User: Which surface of this Trifolium F-box protein does the nanobody binder cover?

Target: MKMVETHSTNLSWEILILIAHYLDPKTLAIASCVSKSWLHSMSSDLLWKPILTTHFPSLSSLPSNVSYCRLFALGHGAAMRRRQTPSKPTLSLGDLIFAVSITSNRDSKTIGGSSWSVDTLQEDPPGVFRFCVGFDCDSVAVKNEDFEEVVKVTWNVVVKGWRGVFTLMDCVGKMGFVAGGEEWFSQELPAPGCCSKVVASSVVADMRVGMCSCNESDDGGGKVRVGKISVGILNVDDWRYVGIEDGLRYLQHFLLT

Starting binder: QVQLVESGGGLVQPGGSLRLSCAASGFTRRFKFMGWFRQDPGKEREFVAALMRNSNVKAYADSVKGRFTISRDNAKNTLYLQMNNPKPEDTAVYYCARSVTGRNARYAGAYNYWGQGTQVTVSS

Predicted structure:
Amino acid sequence: MKMVETHSTNLSWEILILIAHYLDPKTLAIASCVSKSWLHSMSSDLLWKPILTTHFPSLSSLPSNVSYCRLFALGHGAAMRRRQTPSKPTLSLGDLIFAVSITSNRDSKTIGGSSWSVDTLQEDPPGVFRFCVGFDCDSVAVKNEDFEEVVKVTWNVVVKGWRGVFTLMDCVGKMGFVAGGEEWFSQELPAPGCCSKVVASSVVADMRVGMCSCNESDDGGGKVRVGKISVGILNVDDWRYVGIEDGLRYLQHFLLT
Amino acid sequence: QVQLVESGGGLVQPGGSLRLSCAASGFTRRFKFMGWFRQDPGKEREFVAALMRNSNVKAYADSVKGRFTISRDNAKNTLYLQMNNPKPEDTAVYYCARSVTGRNARYAGAYNYWGQGTQVTVSS
């Protein structure tokens, strides 16, 4: 049955209700925009309760002050979003700044720290959300192989223009100062919090800090500095870094909302 | 010198529990991650569970999620595997392993040091 096109201003309530029972929900919503009389008639809980119960039975049983028409609109919108193919993310790497710091937990001295526009960083490997970053830091005298520093490690992502900030890592760990050594920090990332049950992913923030010697004359007894650092988002269930687009989709849940 | 020694293996009934221990000694380099693997005769070692040094994140094989728990006692330098509700298919030699250079905790080739293994048999 097609939508009734009418210019009549005096259709009876009974006729409008009868017509409405033959219309699909989308046509009812359009018809409700025709006039104030049509809006009142087509938005009635009497009309929409059976429609809601048919299409979204679990919503019809909720104790709510919200009209059944409104509940149908909410349910329909959620169902349509569930069927949509994931779109490209609205964020790009060019929108983002990474800020990373490693500080001594004992005296708050900076061991290494800097920030970067993410589009200037090298993806390693290409196409995944994992990046090489560099610190400008001072060398540290090697005390012994057993020496550890308790450090606070932070990694924040910032949307340029200070439009959003999200902390990927804020943890305390231990760091040795051995040439050729590598420390590995990781922190579980929160689920995005969308309405999908499959959101319980095993993604972590991942940071690896490489130490190198400052000169060739010292065999592990000289000085060391932070050499190579990488940051990324890792899925520990399959041990793969997420792709760039998946990483950007993940971050926009926290940065743009 | 460097040594990983498993203990706690043996016979267990389905629905019971068993706790494996792995004592580490002689290590001067810090680990990146430690893990448990298991092996049936004639097959390759299968990942069971791992944990990382600077993280509370733990990884498990799908076949043991919810039943096995990996943990560590830093003071005793000991790694544990708590095996709850074991099944006959969990019967294997269990190995603990430590990595100082690896990059993938689920990959056996990433582990530098291995114990000699302990037999776990789940009666059918």

Expert: It covers several strands and a nearby loop, where the target presents acidic residues, including Glu148, Glu182 and Glu183, alongside Trp184 and Trp239. Numbering is sequential along each chain, without an antibody scheme. All structures and binding effects here are computed predictions, with no laboratory measurement behind them. Each mutant is compared with the reference, the best design so far.

User: Take binder arginine 30 to asparagine with asparagine 54 to lysine. Arg30, in CDR1, pairs with target Glu148; Asn54, in CDR2, touches Gly173, Lys174 and Phe185. Is this mutant predicted to bind worse than the reference?

Expert: Yes, far worse in the prediction, with no reliable pose. Lysine may fit poorly beside target Lys174, but the two edits cannot be separated.

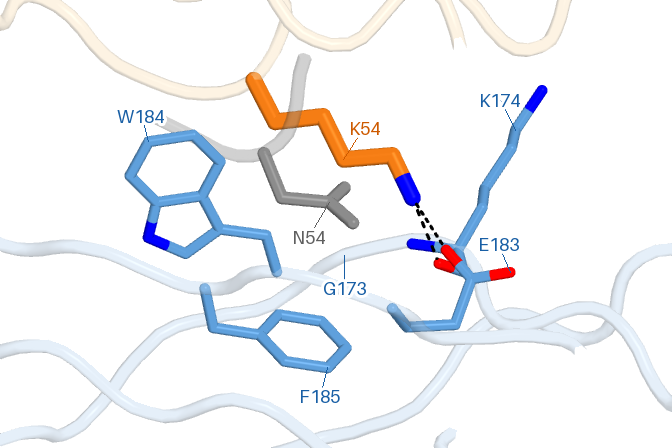
Asparagine 54 to lysine near target Gly173, Lys174 and Phe185, with the old side chain gray, the new orange and target residues blue. Each close-up shows one of several predicted models, with close polar atoms joined by dashes; the text goes by what most predictions agree on, which may be fewer bonds.

User: Does predicted binding survive lysine 32 to glutamate with valine 57 to threonine intact? Binder Lys32 forms a salt bridge with target Glu182, and Val57 rests against Gln187, Glu188 and Val204.

Expert: No, predicted binding weakens sharply and the placement becomes uncertain. Glutamate might repel Glu182, or threonine might be too polar beside Val204.

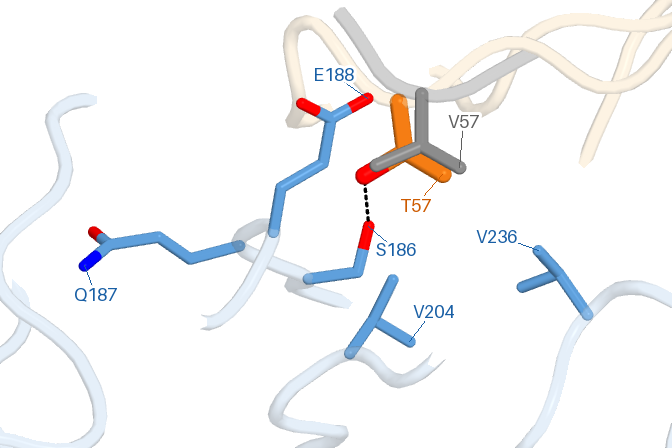
Valine 57 to threonine near target Gln187, Glu188 and Val204.

User: Is the target predicted to be bound less tightly after valine 57 to isoleucine alone, at that same CDR2 contact?

Expert: Yes, less tightly, as modelled. Isoleucine touches the same target residues, so the contacts leave the drop unexplained.

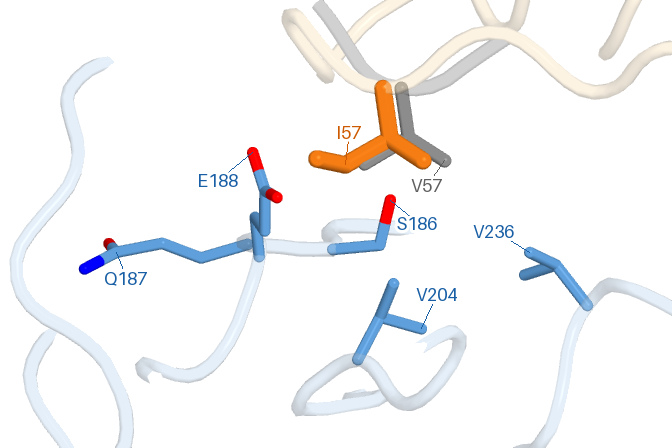
Valine 57 to isoleucine near target Gln187, Glu188 and Val204.

User: In CDR3, Arg106 hydrogen-bonds to the target backbone at Val236 and Asp237 and leans on Trp239. Is the arginine 106 to aspartate mutant expected to bind worse?

Expert: Yes, it is predicted to be far worse, without a dependable pose. Aspartate is probably too short to replace arginine's contacts with this loop.

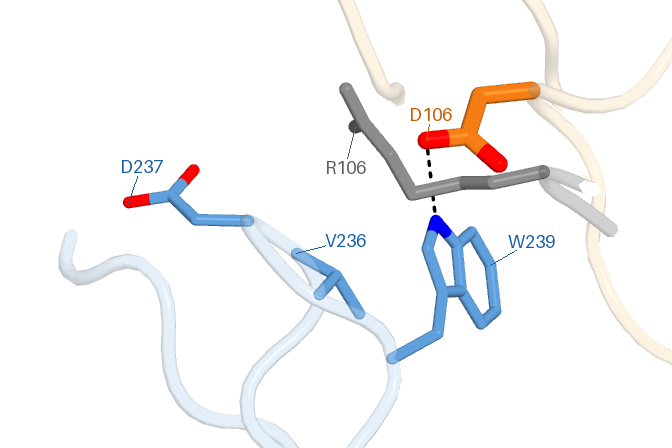
Arginine 106 to aspartate near target Val236, Asp237 and Trp239.

User: Does modelled binding withstand lysine 32 to leucine with glycine 102 to glutamine? Lys32 pairs with target Glu182, while Gly102 grazes Arg208.

Expert: No, computed binding falls steeply and no convincing complex forms. Leucine cannot make the salt bridge and glutamine may crowd CDR3; either could be responsible.

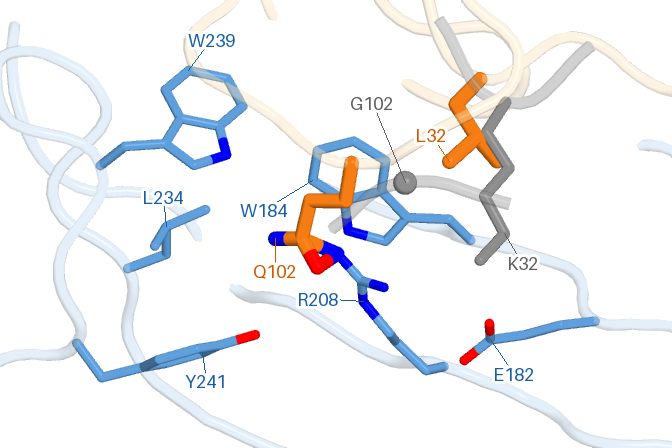
Lysine 32 to leucine and glycine 102 to glutamine near target Glu182, Trp184 and Arg208.

User: Is the target expected to be held less tightly after lysine 32 to arginine, again at the Glu182 salt bridge?

Expert: No, more tightly in the prediction, and this mutant becomes the reference. Arg32 gives up Glu182 and lies against Trp184, where its flat guanidinium group plausibly suits the aromatic ring. Binder Phe33 switches from Trp184 to Trp239, and Asn54 gains a hydrogen bond to the Trp184 backbone.

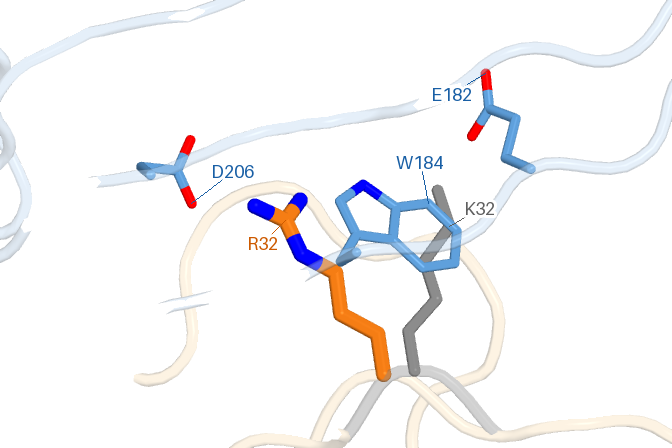
Lysine 32 to arginine near target Glu182, Trp184 and Asp206.

User: Is the mutant combining arginine 32 to isoleucine with arginine 53 to alanine predicted to bind worse? Arg32 contacts target Trp184, and Arg53 forms salt bridges with Glu148 and Glu183.

Expert: Yes, the prediction is worse than the reference. Ile32 still touches Trp184, but Ala53 has no lasting contact, and binder Arg30 picks up Glu183. Losing Arg53's charge pairing is a likely cost, though isoleucine may contribute.

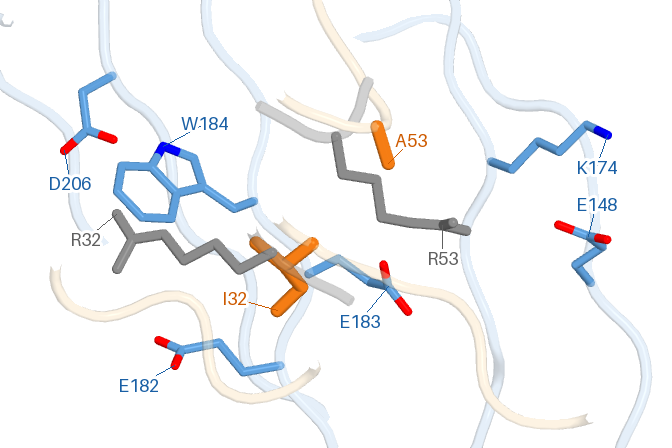
Arginine 32 to isoleucine and arginine 53 to alanine near target Glu148, Glu183 and Trp184.

User: Arg106 now bonds to the target's Val236 and Asp237 backbone, pairs with Asp237's charge and touches Asp238. Does computed binding survive arginine 106 to glutamate intact?

Expert: Yes, predicted binding is about the same, so the reference stays. The pose shifts, and Glu106 packs against and hydrogen-bonds to Trp239. That may offset the lost contacts, including binder Lys65's salt bridge with Asp237.

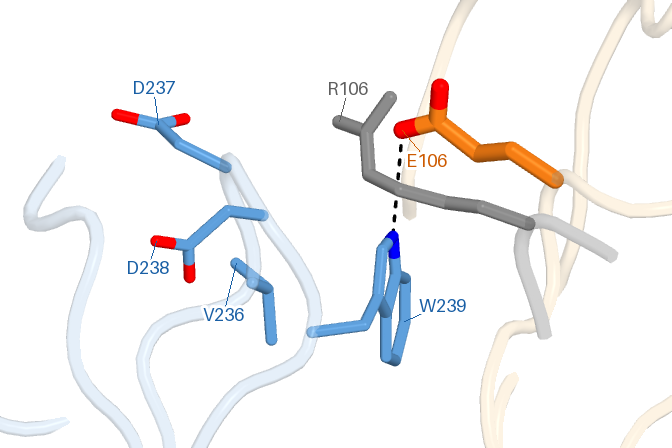
Arginine 106 to glutamate near target Asp237, Asp238 and Trp239.

User: Is the target predicted to be bound less tightly after arginine 106 to valine, at the same loop?

Expert: Yes, less tightly, as computed. The pose shifts here too, but valine only brushes Trp239. It seems to lack the reach and hydrogen bonding that let glutamate compensate.

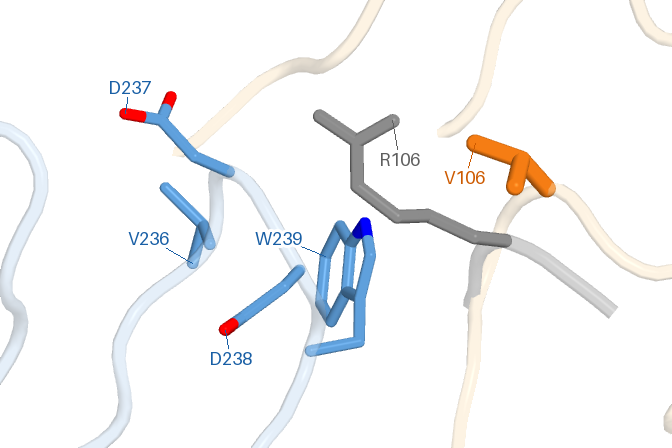
Arginine 106 to valine near target Asp237, Asp238 and Trp239.

User: Is predicted binding worse with arginine 30 to threonine and threonine 101 to asparagine? Arg30 engages target Glu148 and the Phe147 backbone; Thr101 has no regular partner.

Expert: No, this mutant is expected to bind better, and both edits enter the reference. Thr30 hydrogen-bonds to Glu183, while Asn101 lightly touches Glu182 and Trp184. Binder Arg53 gains Trp184 and Arg32 bonds to Tyr241, although Lys65 loses Asp237. The binder may sit better on the strands, but neither edit can take sole credit.

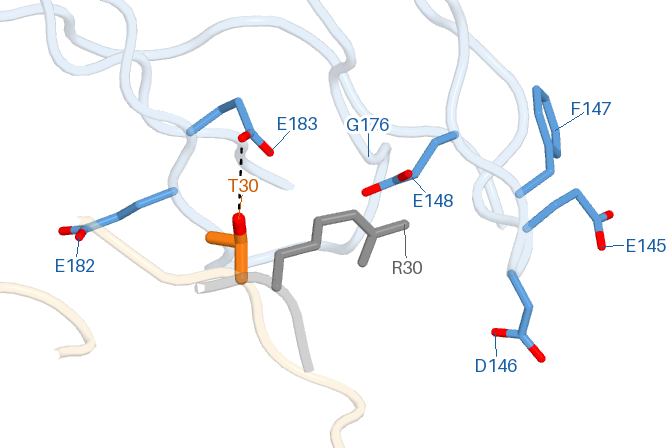
Arginine 30 to threonine near target Phe147, Glu148 and Glu183.

User: In this reference, Arg106 only rests on target Trp239. Does modelled binding come through arginine 106 to glutamate intact here?

Expert: Yes, and the prediction improves, making this the reference. Glu106 keeps the packing and adds a hydrogen bond to Trp239, as does binder Asn104. With arginine already detached from Asp237, the same edit probably sacrifices less than before.

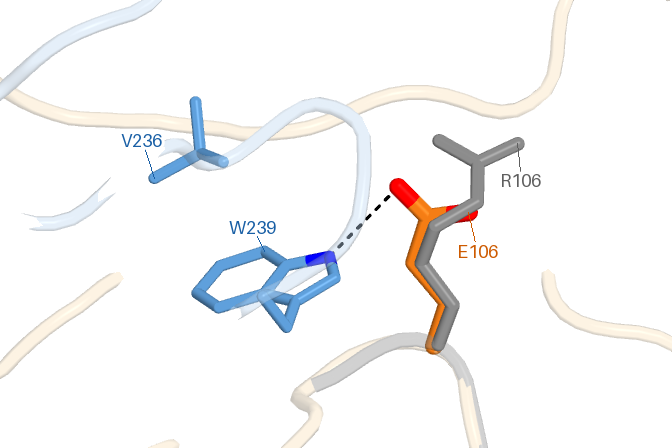
Arginine 106 to glutamate near target Val236 and Trp239.

User: Is the target expected to be bound less tightly after arginine 29 to isoleucine with asparagine 54 to tyrosine? Arg29 has no stable contact; Asn54 hydrogen-bonds to target Glu183 and the backbone of Lys174, Trp184 and Ser186.

Expert: Yes, far less tightly by prediction, with no trustworthy pose. A bulky ring likely disrupts Asn54's network between strands, though the other edit is not cleared.

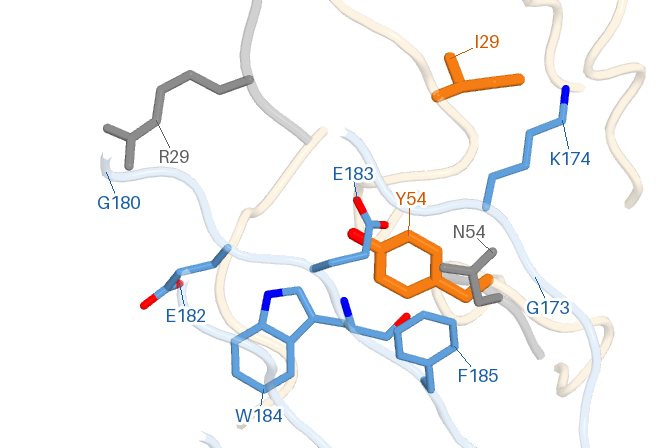
Asparagine 54 to tyrosine and arginine 29 to isoleucine, overlaid on the reference pose near target Lys174, Glu183 and Phe185.

User: Is the mutant carrying phenylalanine 31 to tyrosine and phenylalanine 33 to methionine predicted to bind worse? Phe31 skims target Trp184, and Phe33 sits against Trp239.

Expert: Yes, far worse as modelled, and the binder has no clear placement. This pair alone cannot show which CDR1 ring matters.

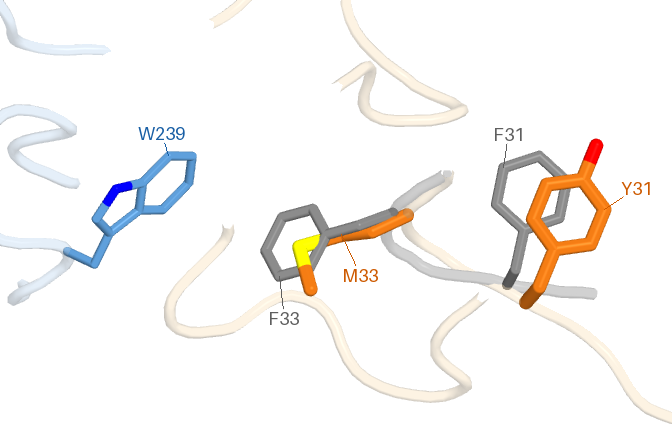
Phenylalanine 31 to tyrosine and phenylalanine 33 to methionine, overlaid on the reference pose near target Trp239.

User: Does computed binding survive phenylalanine 33 to methionine by itself, at that Trp239 contact?

Expert: No, predicted binding weakens greatly, again without a credible pose. This edit suffices for the loss, suggesting that flexible methionine cannot replace a rigid ring against tryptophan.

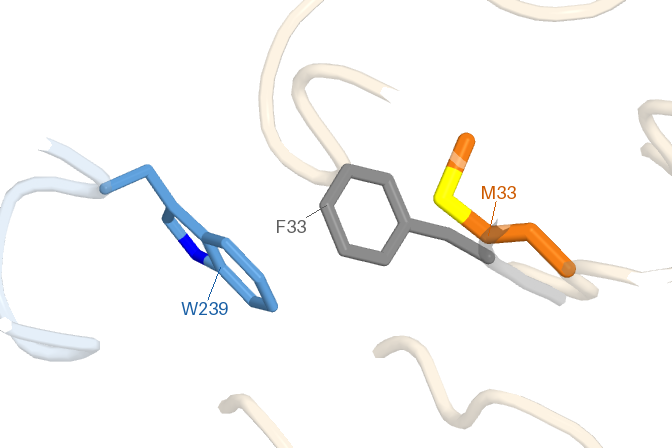
Phenylalanine 33 to methionine near target Trp239.

User: Val100, in CDR3, just reaches target Trp184. Will predicted binding be less tight after valine 100 to isoleucine?

Expert: No, it is computed to be about equally tight, and the reference stands. Ile100 bonds to Trp184 through its backbone, while Asn104 loses its hydrogen bond to Trp239. The larger side chain appears to add little.

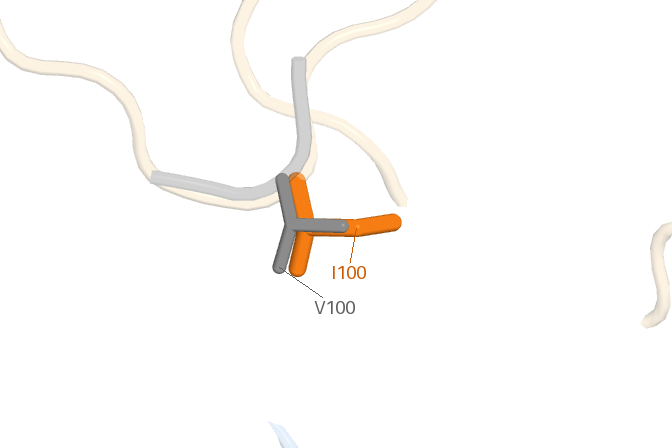
Valine 100 to isoleucine, with no target residue close enough to be drawn.

User: Is binding expected to be worse with arginine 103 to leucine and alanine 105 to proline? Arg103 bonds to the target's Trp239 backbone and lies near the like-charged Arg240; Ala105 touches Trp239.

Expert: No, it is predicted to roughly match the reference, which is kept. Leu103 meets Tyr241 and Pro105 stays on Trp239. Relief of repulsion may balance Phe33's lost packing and Asn104's lost hydrogen bond, both with Trp239.

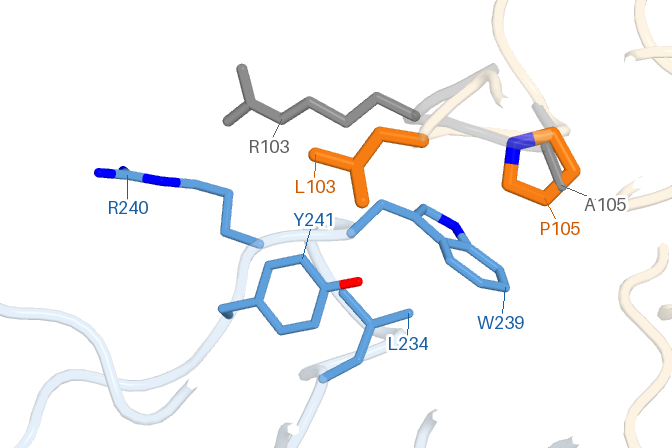
Arginine 103 to leucine and alanine 105 to proline near target Trp239, Arg240 and Tyr241.

User: Does modelled binding survive asparagine 54 to lysine with asparagine 104 to valine intact? Asn54 links the target's strands around Lys174 and Trp184, and Asn104 hydrogen-bonds to Trp239.

Expert: No, expected binding drops heavily and the pose is unresolved. Every mutant replacing Asn54 fares this way, which implicates that position, although each carries another edit.

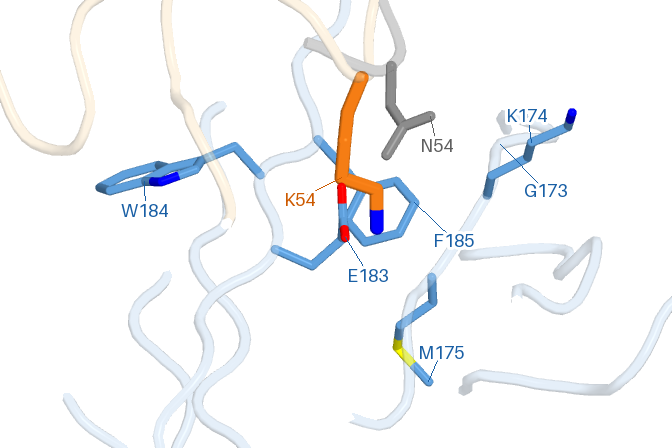
Asparagine 54 to lysine, overlaid on the reference pose near target Lys174, Glu183 and Phe185.

User: Which design is best overall?

Expert: It combines arginine 30 to threonine, lysine 32 to arginine, threonine 101 to asparagine and arginine 106 to glutamate. It is predicted to bind far better than the start, with a confidently modelled interface.

Final binder: QVQLVESGGGLVQPGGSLRLSCAASGFTRTFRFMGWFRQDPGKEREFVAALMRNSNVKAYADSVKGRFTISRDNAKNTLYLQMNNPKPEDTAVYYCARSVNGRNAEYAGAYNYWGQGTQVTVSS

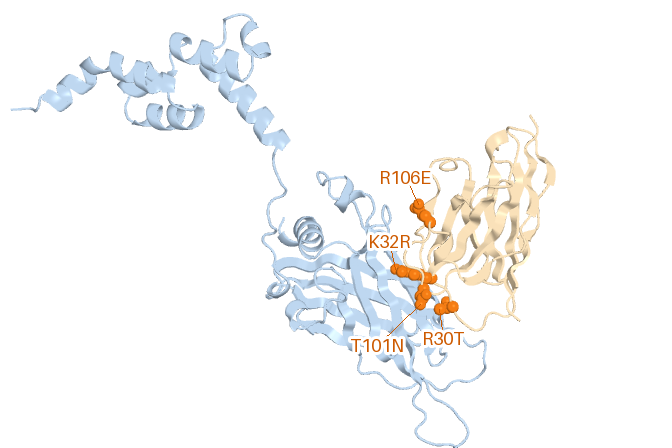
The whole final complex, target pale blue and binder pale orange, with side chains that differ from the start as orange spheres.

User: What does this target want from a binder?

Expert: The predictions favor covering both target tryptophans. Trp184 suits binder Arg32, which in the final design also reaches Asp206 and Tyr241. Trp239 suits an aromatic ring at 33, supported by Met52, Asn104, Ala105 and a glutamate at 106, which helps once that position no longer engages Asp237.

Along the strands, they favor positive Arg53 facing target Glu148 and Glu183, compact, polar Asn54 bonding to the backbone, and valine at 57. Thr30 and Asn101 are favored as a pair, while binder positions 100, 103 and 105 tolerate the edits tried.

They argue against methionine at 33, isoleucine at 57, short aspartate or valine at 106 and, less certainly, long or bulky side chains at 54.